Client: Which surface does this minibinder cover on its target, a Nudix hydrolase domain-containing protein from Halobacteria?

The target sequence is MTEKSQDATTDTRTDSLTNLETLTDPARFRNHDGVRYEERTETHADADHYRAHSRGMAVVGVTAADSSVLVATHLEEPVALLPNARLEDGEGWLAAAERAVETLTDEPIDVGPPVLIRDLEHRLEGDDTAHTTSHTVIFEAAPEADGATAANLTARTTCNWDADWVHSFPDGCTATPERAAADIRLFLE

The starting binder is PRYLVVDTNPPPAQADEHYNVGYIVVKREKLDDGSYRVVVESLQGSDEVTAEPDKDGKLDVEVEL

Here is the predicted structure of the unmutated complex.
Amino acid sequence: MTEKSQDATTDTRTDSLTNLETLTDPARFRNHDGVRYEERTETHADADHYRAHSRGMAVVGVTAADSSVLVATHLEEPVALLPNARLEDGEGWLAAAERAVETLTDEPIDVGPPVLIRDLEHRLEGDDTAHTTSHTVIFEAAPEADGATAANLTARTTCNWDADWVHSFPDGCTATPERAAADIRLFLE
Amino acid sequence: PRYLVVDTNPPPAQADEHYNVGYIVVKREKLDDGSYRVVVESLQGSDEVTAEPDKDGKLDVEVEL
């Protein structure tokens, strides 16, 4: 249990529903109960490398009432991903999360609070001071419809990806990046 | 549109330290002249570039997704 940042927590608590809906500063959740916060450092040989890096991305675990989870599988490669989107200019993490879900389904989805935040510090070789920071925010979410199940929910096939509501990690998706697979497993079972 | 820099070199199996890990599918093919054709895909888009490795054999590419 943490008790840090009382002033920031107090301000955030006053706007908590509004701030959650926009989520513009994931670092505010560093000591928040109920949110797992992970820090990572990446070191780059070239400053142009991290100049191209976005502010981050949103990932969404959409779980239906029957415990099925919305997952996209690639049409050619054996890879499975949760709904996700890189932030566009001026976009907050919640808006990116909503856009990520809308890529894969027309079902109305309530995007809930973050459950895990990865704080990535990017450094140049030989310099132990972070040059820039990005965040991956993983949200939980659920269909708005009460009692919705895989049998009653729809998902979309896009140009390269087929989405579906699954009860287990998709068979044969053995080339799924380890981090992406771990994110899917957060919401299964 | 913003560029994404993707490290297309095989990371160590347990390593999750490159930002091209996670939510990007990377496919690369070495061409007869020693350059690579690289396809990078996300849920939102894809890009294909041809790139040459640096003097250490590393291949980082800039893509628009």
């Amino acid at each position: 249990m943490t008790e840090k940042s009382q002033d920031a927590t107090t301000d955030t608590r006053t706007d908590s529903l509004t701030n959650l809906e926009t989520l513009t500063d994931p670092a505010r959740f560093r000591n928040h109960d109920g949110v797992r916060y992970e820090e990572r450092t990446e070191t780059h040989a070239d400053a142009d490398h991290y100049r191209a890096h976005s502010r981050g991305m949103a990932v969404v675990g959409v779980t239906a009432a029957d415990s099925s989870v919305l997952v996209a599988t690639h049409l050619e490669e054996p890879v499975a991903l949760l709904p996700n989107a890189r932030l566009e200019d001026g976009e907050g993490w919640l808006a990116a999360a909503e856009r990520a879900v809308e890529t894969l389904t027309d079902e109305p989805i309530d995007v809930g609070p973050p459950v895990l935040i990865r704080d990535l510090e990017h450094r140049l070789e030989g310099d132990d001071t972070a040059h820039t920071t990005s965040h991956t925010v993983i949200f939980e979410a659920a269909p708005e419809a009460d009692g919705a199940t895989a049998a009653n929910l729809t998902a979309r096939t896009t140009c390269n990806w087929d989405a579906d509501w699954v009860h287990s990690f998709p068979d044969g998706c053995t080339a799924t990046p380890e981090r992406a697979a771990a994110d899917i497993r957060l919401f299964l079972e | 549109p913003r560029y994404l820099v993707v490290d297309t070199n095989p990371p160590p199996a347990q390593a999750d330290e490159h930002y091209n890990v996670g939510y990007i599918v990377v496919k690369r093919e070495k061409l007869d002249d020693g350059s690579y054709r690289v396809v990078v895909e996300s849920l939102q888009g894809s890009d294909e570039v041809t790139a040459e490795p640096d003097k250490d054999g590393k291949l980082d590419v800039e893509v628009e997704l």

Consultant: It covers a patch of strands, loops and helices, including target M57, L81, P83 and W161, with charged R86, R179 and D183 around them. Every structure and effect here is predicted, and none rests on binding measurements. Each mutant is compared with the template, the best design so far.

Client: Does Y23R give the binder better affinity than the template has?

Consultant: No, predicted affinity is about equal. On the binder's third strand, arginine keeps tyrosine's packing against target M57, L81, N84 and A180, and turns a hydrogen bond to D183 into a salt bridge. Nearby target R118, also positive, may cancel that benefit.

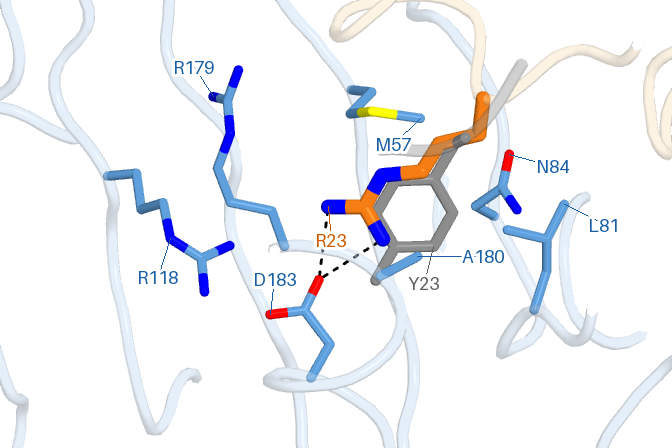
Y23R near target M57, R118 and D183, with the old side chain gray, the new one orange and target residues blue. Each close-up shows one of several predicted models, with close polar atoms joined by dashes; the text follows the consensus of the predictions, so the two can differ.

Client: Does D60S compromise recognition of the target?

Consultant: No, modelled recognition is unaffected. Serine on the sixth strand gives up aspartate's hydrogen bond and packing with target H49, suggesting that contact is dispensable.

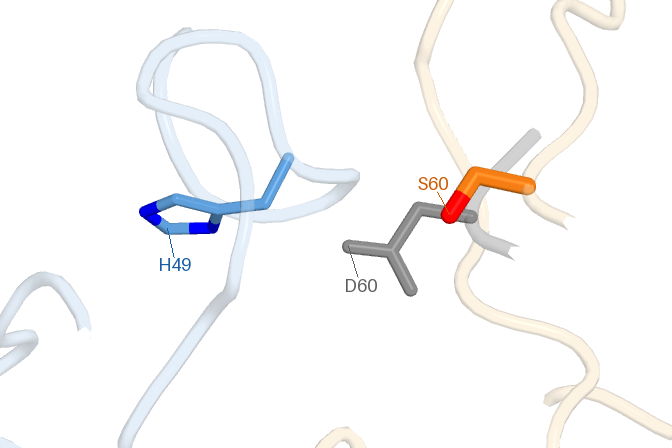
D60S beside target H49.

Client: What happens to binding with R2L and N20D together?

Consultant: It is predicted to improve, and this mutant becomes the template. On the first strand, L2 packs against target R86, replacing arginine's backbone hydrogen bond there and its salt bridge to target D89. Loop position 20 has no steady contact before or after. Less positive charge near R86 might help, but the pose shifts and neither change is tested alone.

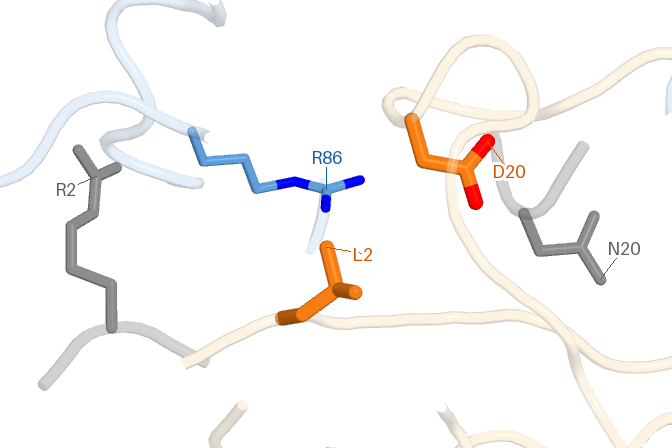
R2L and N20D near target R86, with the old binder laid onto the new pose.

Client: What's the verdict on S42F with L43V?

Consultant: Unfavourable, with weaker predicted binding. F42 keeps the fourth strand's backbone hydrogen bond to target W161 and adds packing on R86. In the adjoining loop, valine retains target L104 and W161 but loses leucine's contacts with P83 and N84. It may be too short, though phenylalanine could also be responsible.

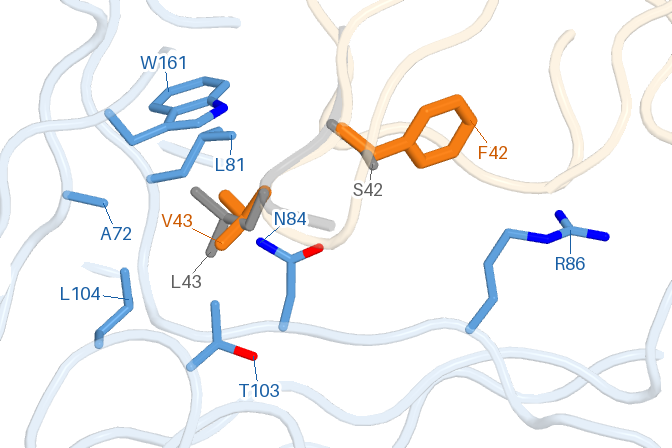
S42F and L43V around target N84, R86, L104 and W161.

Client: What does V21L do to affinity?

Consultant: It leaves computed affinity about the same. Valine on the third strand only grazes target M57, while leucine packs against M57 and R86. Binder L2 loses R86, however, so the contacts may simply be redistributed.

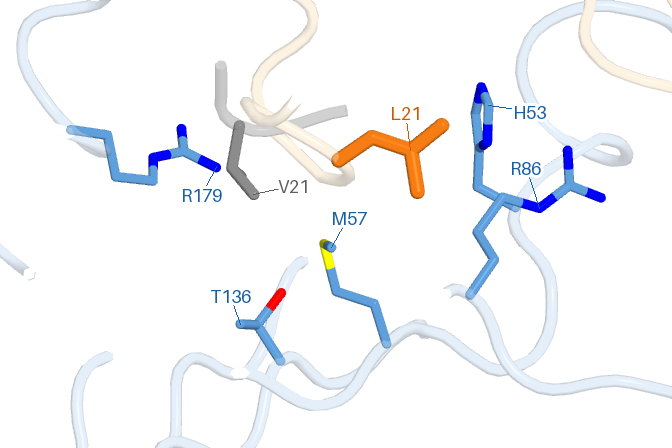
V21L near target M57 and R86.

Client: Do Y19A and L43M give better affinity?

Consultant: No, the prediction is about equal. Binder loop residue Y19 has no steady contact in this template, and alanine just brushes target R179. M43 keeps target P83, L104 and W161, trading N84 for L81 as the pose shifts. A flexible hydrophobic chain seems an adequate substitute for leucine.

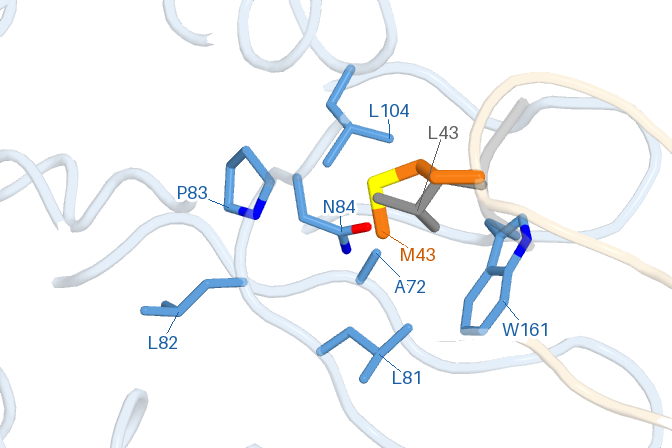
L43M among target L81, P83, L104 and W161.

Client: Do E17R and L43S compromise recognition?

Consultant: Yes, severely in the prediction, which finds no reliable binding pose. E17, on the second strand, has no steady contact to lose here, whereas L43 packs against target P83, N84, L104 and W161. Small, polar serine plausibly leaves that patch unfilled, although the charge reversal may contribute.

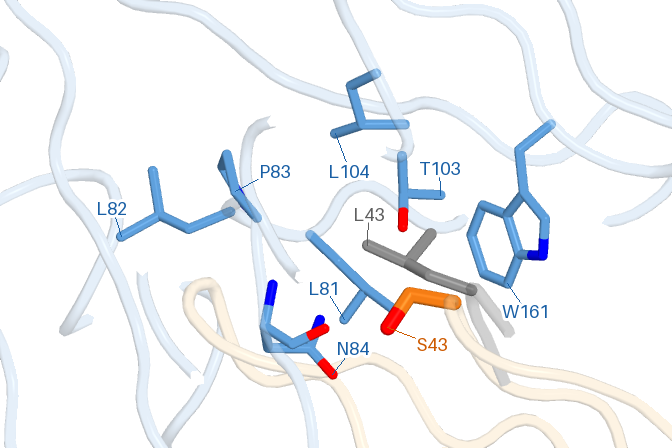
L43S laid onto the earlier design's pose, near target P83, L104 and W161.

Client: What happens with E41N and L43Y?

Consultant: Binding is expected to deteriorate sharply. N41, on the fourth strand, touches target H74 but loses glutamate's hydrogen bond to it. Y43 reaches target A72, A100 and T103 but leaves W161, and the pose shifts. The ring may be too bulky, though the two effects can't be separated.

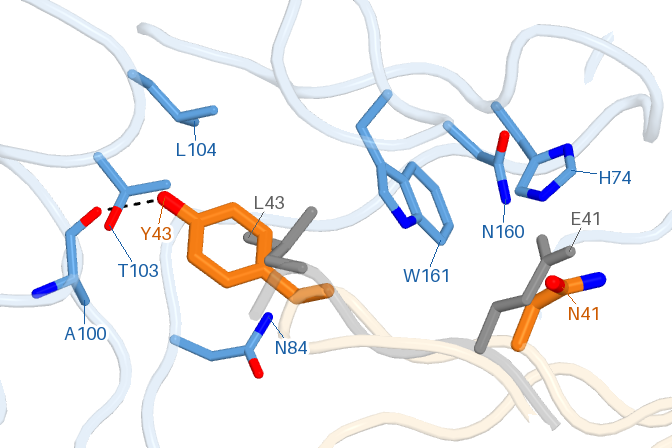
E41N and L43Y around target H74, A100, T103 and W161.

Client: And the verdict on D20H?

Consultant: Neutral, with predicted binding essentially unchanged. Neither side chain holds a steady target contact from this loop, which may explain the tolerance.

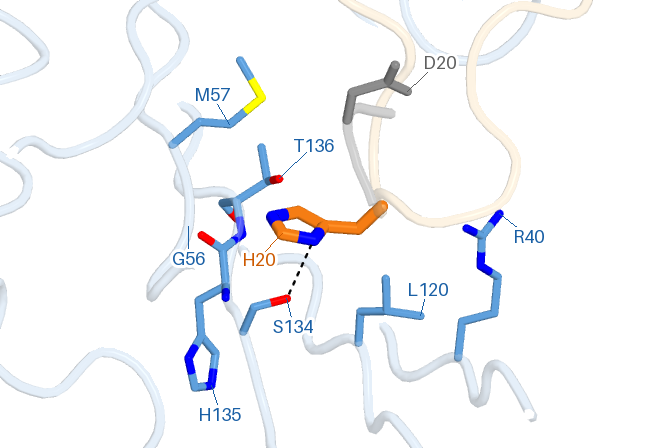
D20H near target M57 and L120, with the old binder laid onto the new pose.

Client: What does D16I do to affinity?

Consultant: It raises predicted affinity, giving a new template. Aspartate on the second strand has no steady contact, and isoleucine only skims target P177. But the pose shifts, bringing binder A13 against target E77, and binder A15 against target V79 and P177. Isoleucine favours strands, so it may help indirectly by seating this one.

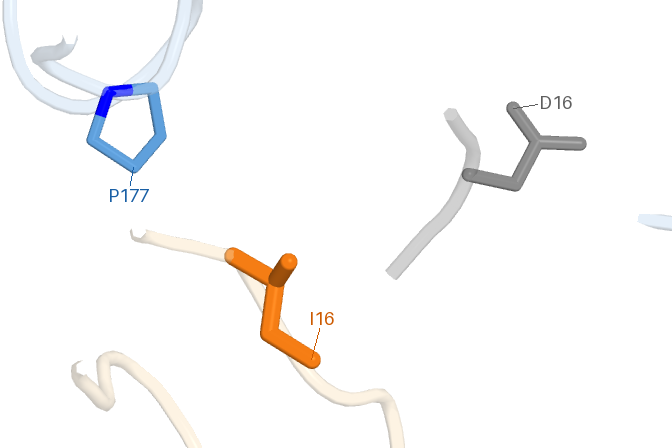
D16I near target P177, with the old binder laid onto the new pose.

Client: Does Y19M give better affinity?

Consultant: No, predicted affinity is poorer. In the current pose, Y19 packs against target H44, H49, A52 and H122 and hydrogen-bonds to the backbone of D48 and H49. Methionine makes only glancing contact with target H122 and S134. A ring that seemed dispensable in the earlier pose now appears to suit this histidine-rich site.

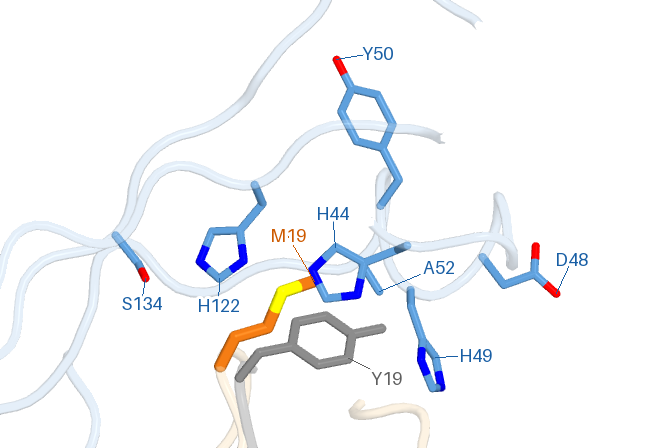
Y19M among target H44, H49, A52 and H122.

Client: Does E17D compromise recognition?

Consultant: No, computed recognition holds steady. In this template, E17 packs on target M57 and forms a salt bridge with R179. The shorter aspartate loses M57 but keeps the bridge, so charge seems to matter more than reach.

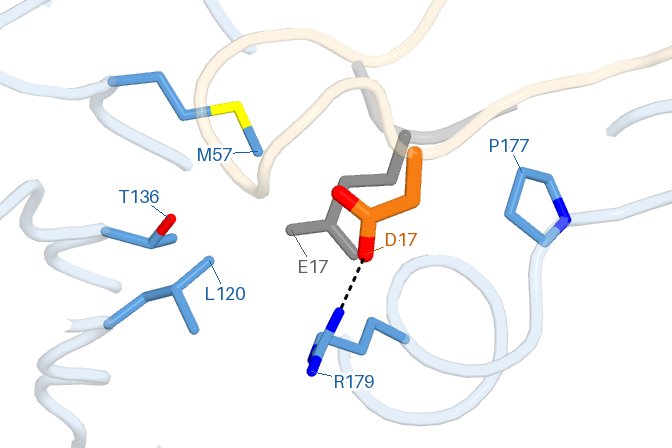
E17D near target M57 and R179.

Client: What happens with V21L on this template?

Consultant: Predicted binding stays level again. Valine and leucine both make only marginal contact with target R86, so the extra bulk apparently finds little to fill.

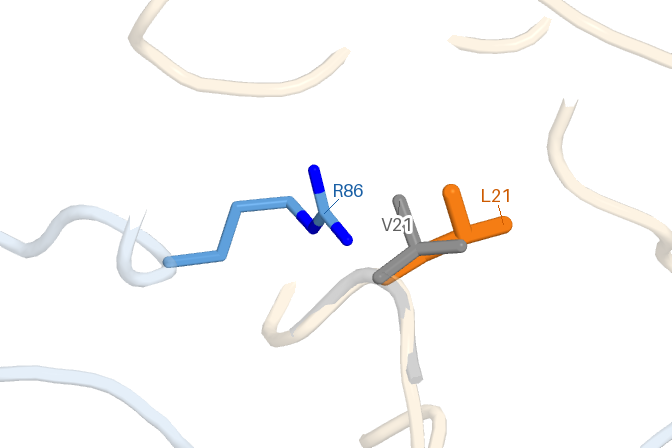
V21L beside target R86.

Client: What's the verdict on Q44K?

Consultant: Strongly unfavourable, with much weaker predicted binding. The binder's loop glutamine hydrogen-bonds to the backbone of target N84 and packs on A85. Lysine loses both, gaining a salt bridge to target E88 but sitting near positive R99. The bridge apparently can't repay the lost fit and the repulsion.

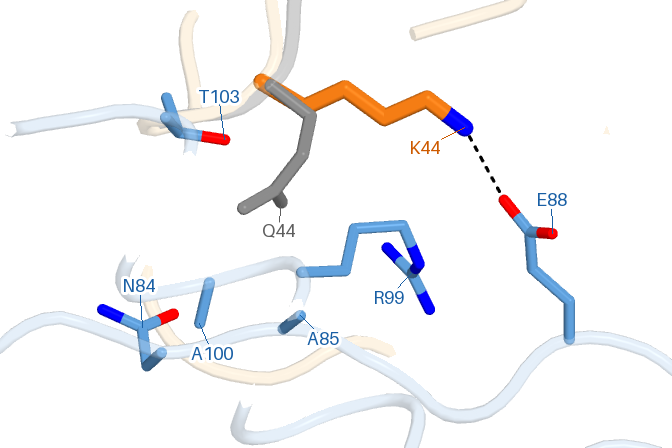
Q44K near target N84, A85, E88 and R99.

Client: What do V21E and Y23Q do to affinity?

Consultant: They reduce it in the model. E21 gains hydrogen bonds to target H53 and R86. Q23 keeps target M57, L81 and N84 but loses tyrosine's contacts with P177 and A180. The pose shifts, and binder E17 loses its bridge to target R179. These losses may outweigh the new bonds, but neither change is isolated.

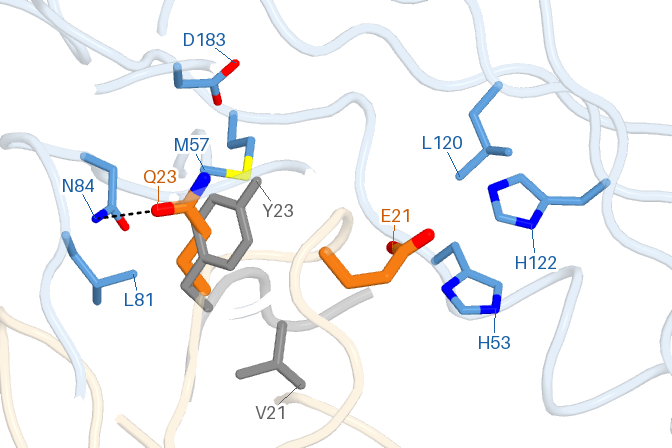
V21E and Y23Q around target H53, M57, L81 and N84.

Client: Do Y23W and E41D give better affinity?

Consultant: No, expected affinity is poorer. Tryptophan keeps tyrosine's packing and adds target R179, but loses the hydrogen bond to target A180's backbone. D41 still bonds to target H74 and adds a bond to N160. Binder L43 loses target L81, and binder D20 its salt bridge to target R86, so the larger ring may disturb the fit. Either change could be responsible.

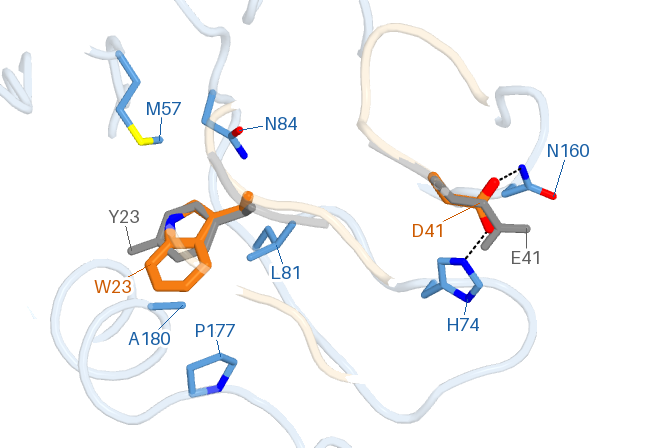
Y23W and E41D around target H74, L81, N160 and A180.

Client: Does Q14I compromise recognition?

Consultant: No, predicted recognition improves, and this becomes the template. Neither residue makes steady target contact, so the contacts don't explain the gain. Isoleucine might stabilise the binder's second strand.

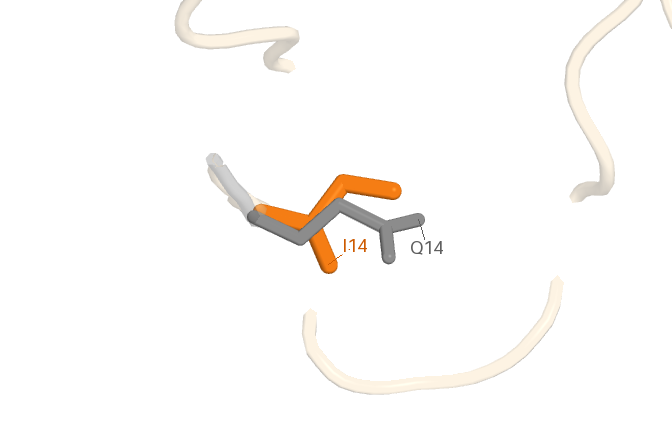
Q14I, with no target residue close enough to be drawn.

Client: What happens to binding with A13L?

Consultant: It is predicted to deteriorate. Alanine on the second strand packs against target E77, while leucine holds no steady contact, and binder I14 and V25 meet E77 instead. A small side chain seems to fit this spot better.

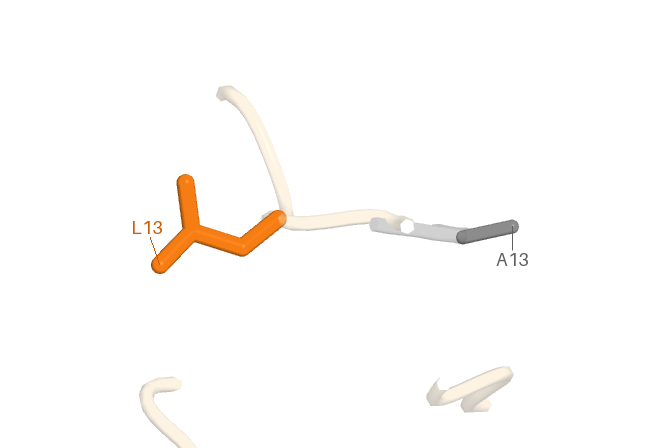
A13L, with the old binder laid onto the new pose and no target residue close enough to be drawn.

Client: Which design comes out best overall?

Consultant: The one carrying R2L, N20D, D16I and Q14I. Its predicted binding is far better than the starting binder's, and its interface is modelled with confidence.

Its sequence is PLYLVVDTNPPPAIAIEHYDVGYIVVKREKLDDGSYRVVVESLQGSDEVTAEPDKDGKLDVEVEL

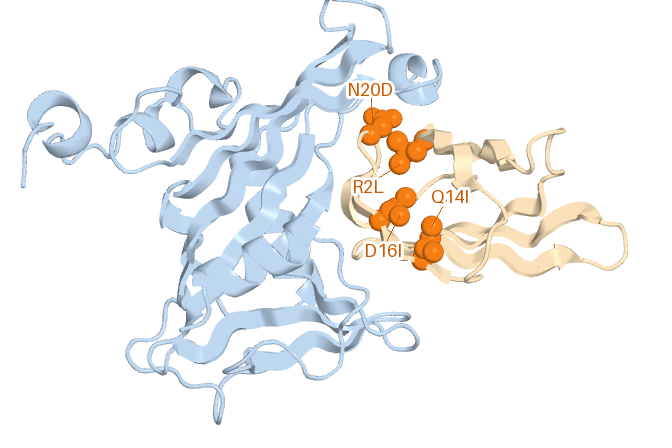
The final complex, with the target pale blue, the binder pale orange and side chains that differ from the start as orange spheres.

Client: So what does this target want from a binder?

Consultant: The predictions favour glutamine at binder position 44, bonded to target N84's backbone, and leucine or perhaps methionine at 43, against target L81, P83 and W161. In the final pose, they favour tyrosine at 19 among the target's histidines, an acid at 17 facing target R179, and alanine at 13. Position 23 seems to need a large side chain spanning target M57, L81 and A180: tyrosine serves, as does arginine in the starting design. Isoleucines at 14 and 16 appear to help indirectly, while L2 and D20, both meeting target R86, earn credit only as a pair.

The predictions argue against lysine at 44, methionine at 19 and leucine at 13. With less certainty, because the changes come in pairs, they also disfavour valine, serine or tyrosine at 43, glutamine or tryptophan at 23, and replacing E41 beside target H74. Extra contacts alone are no guarantee of better predicted binding.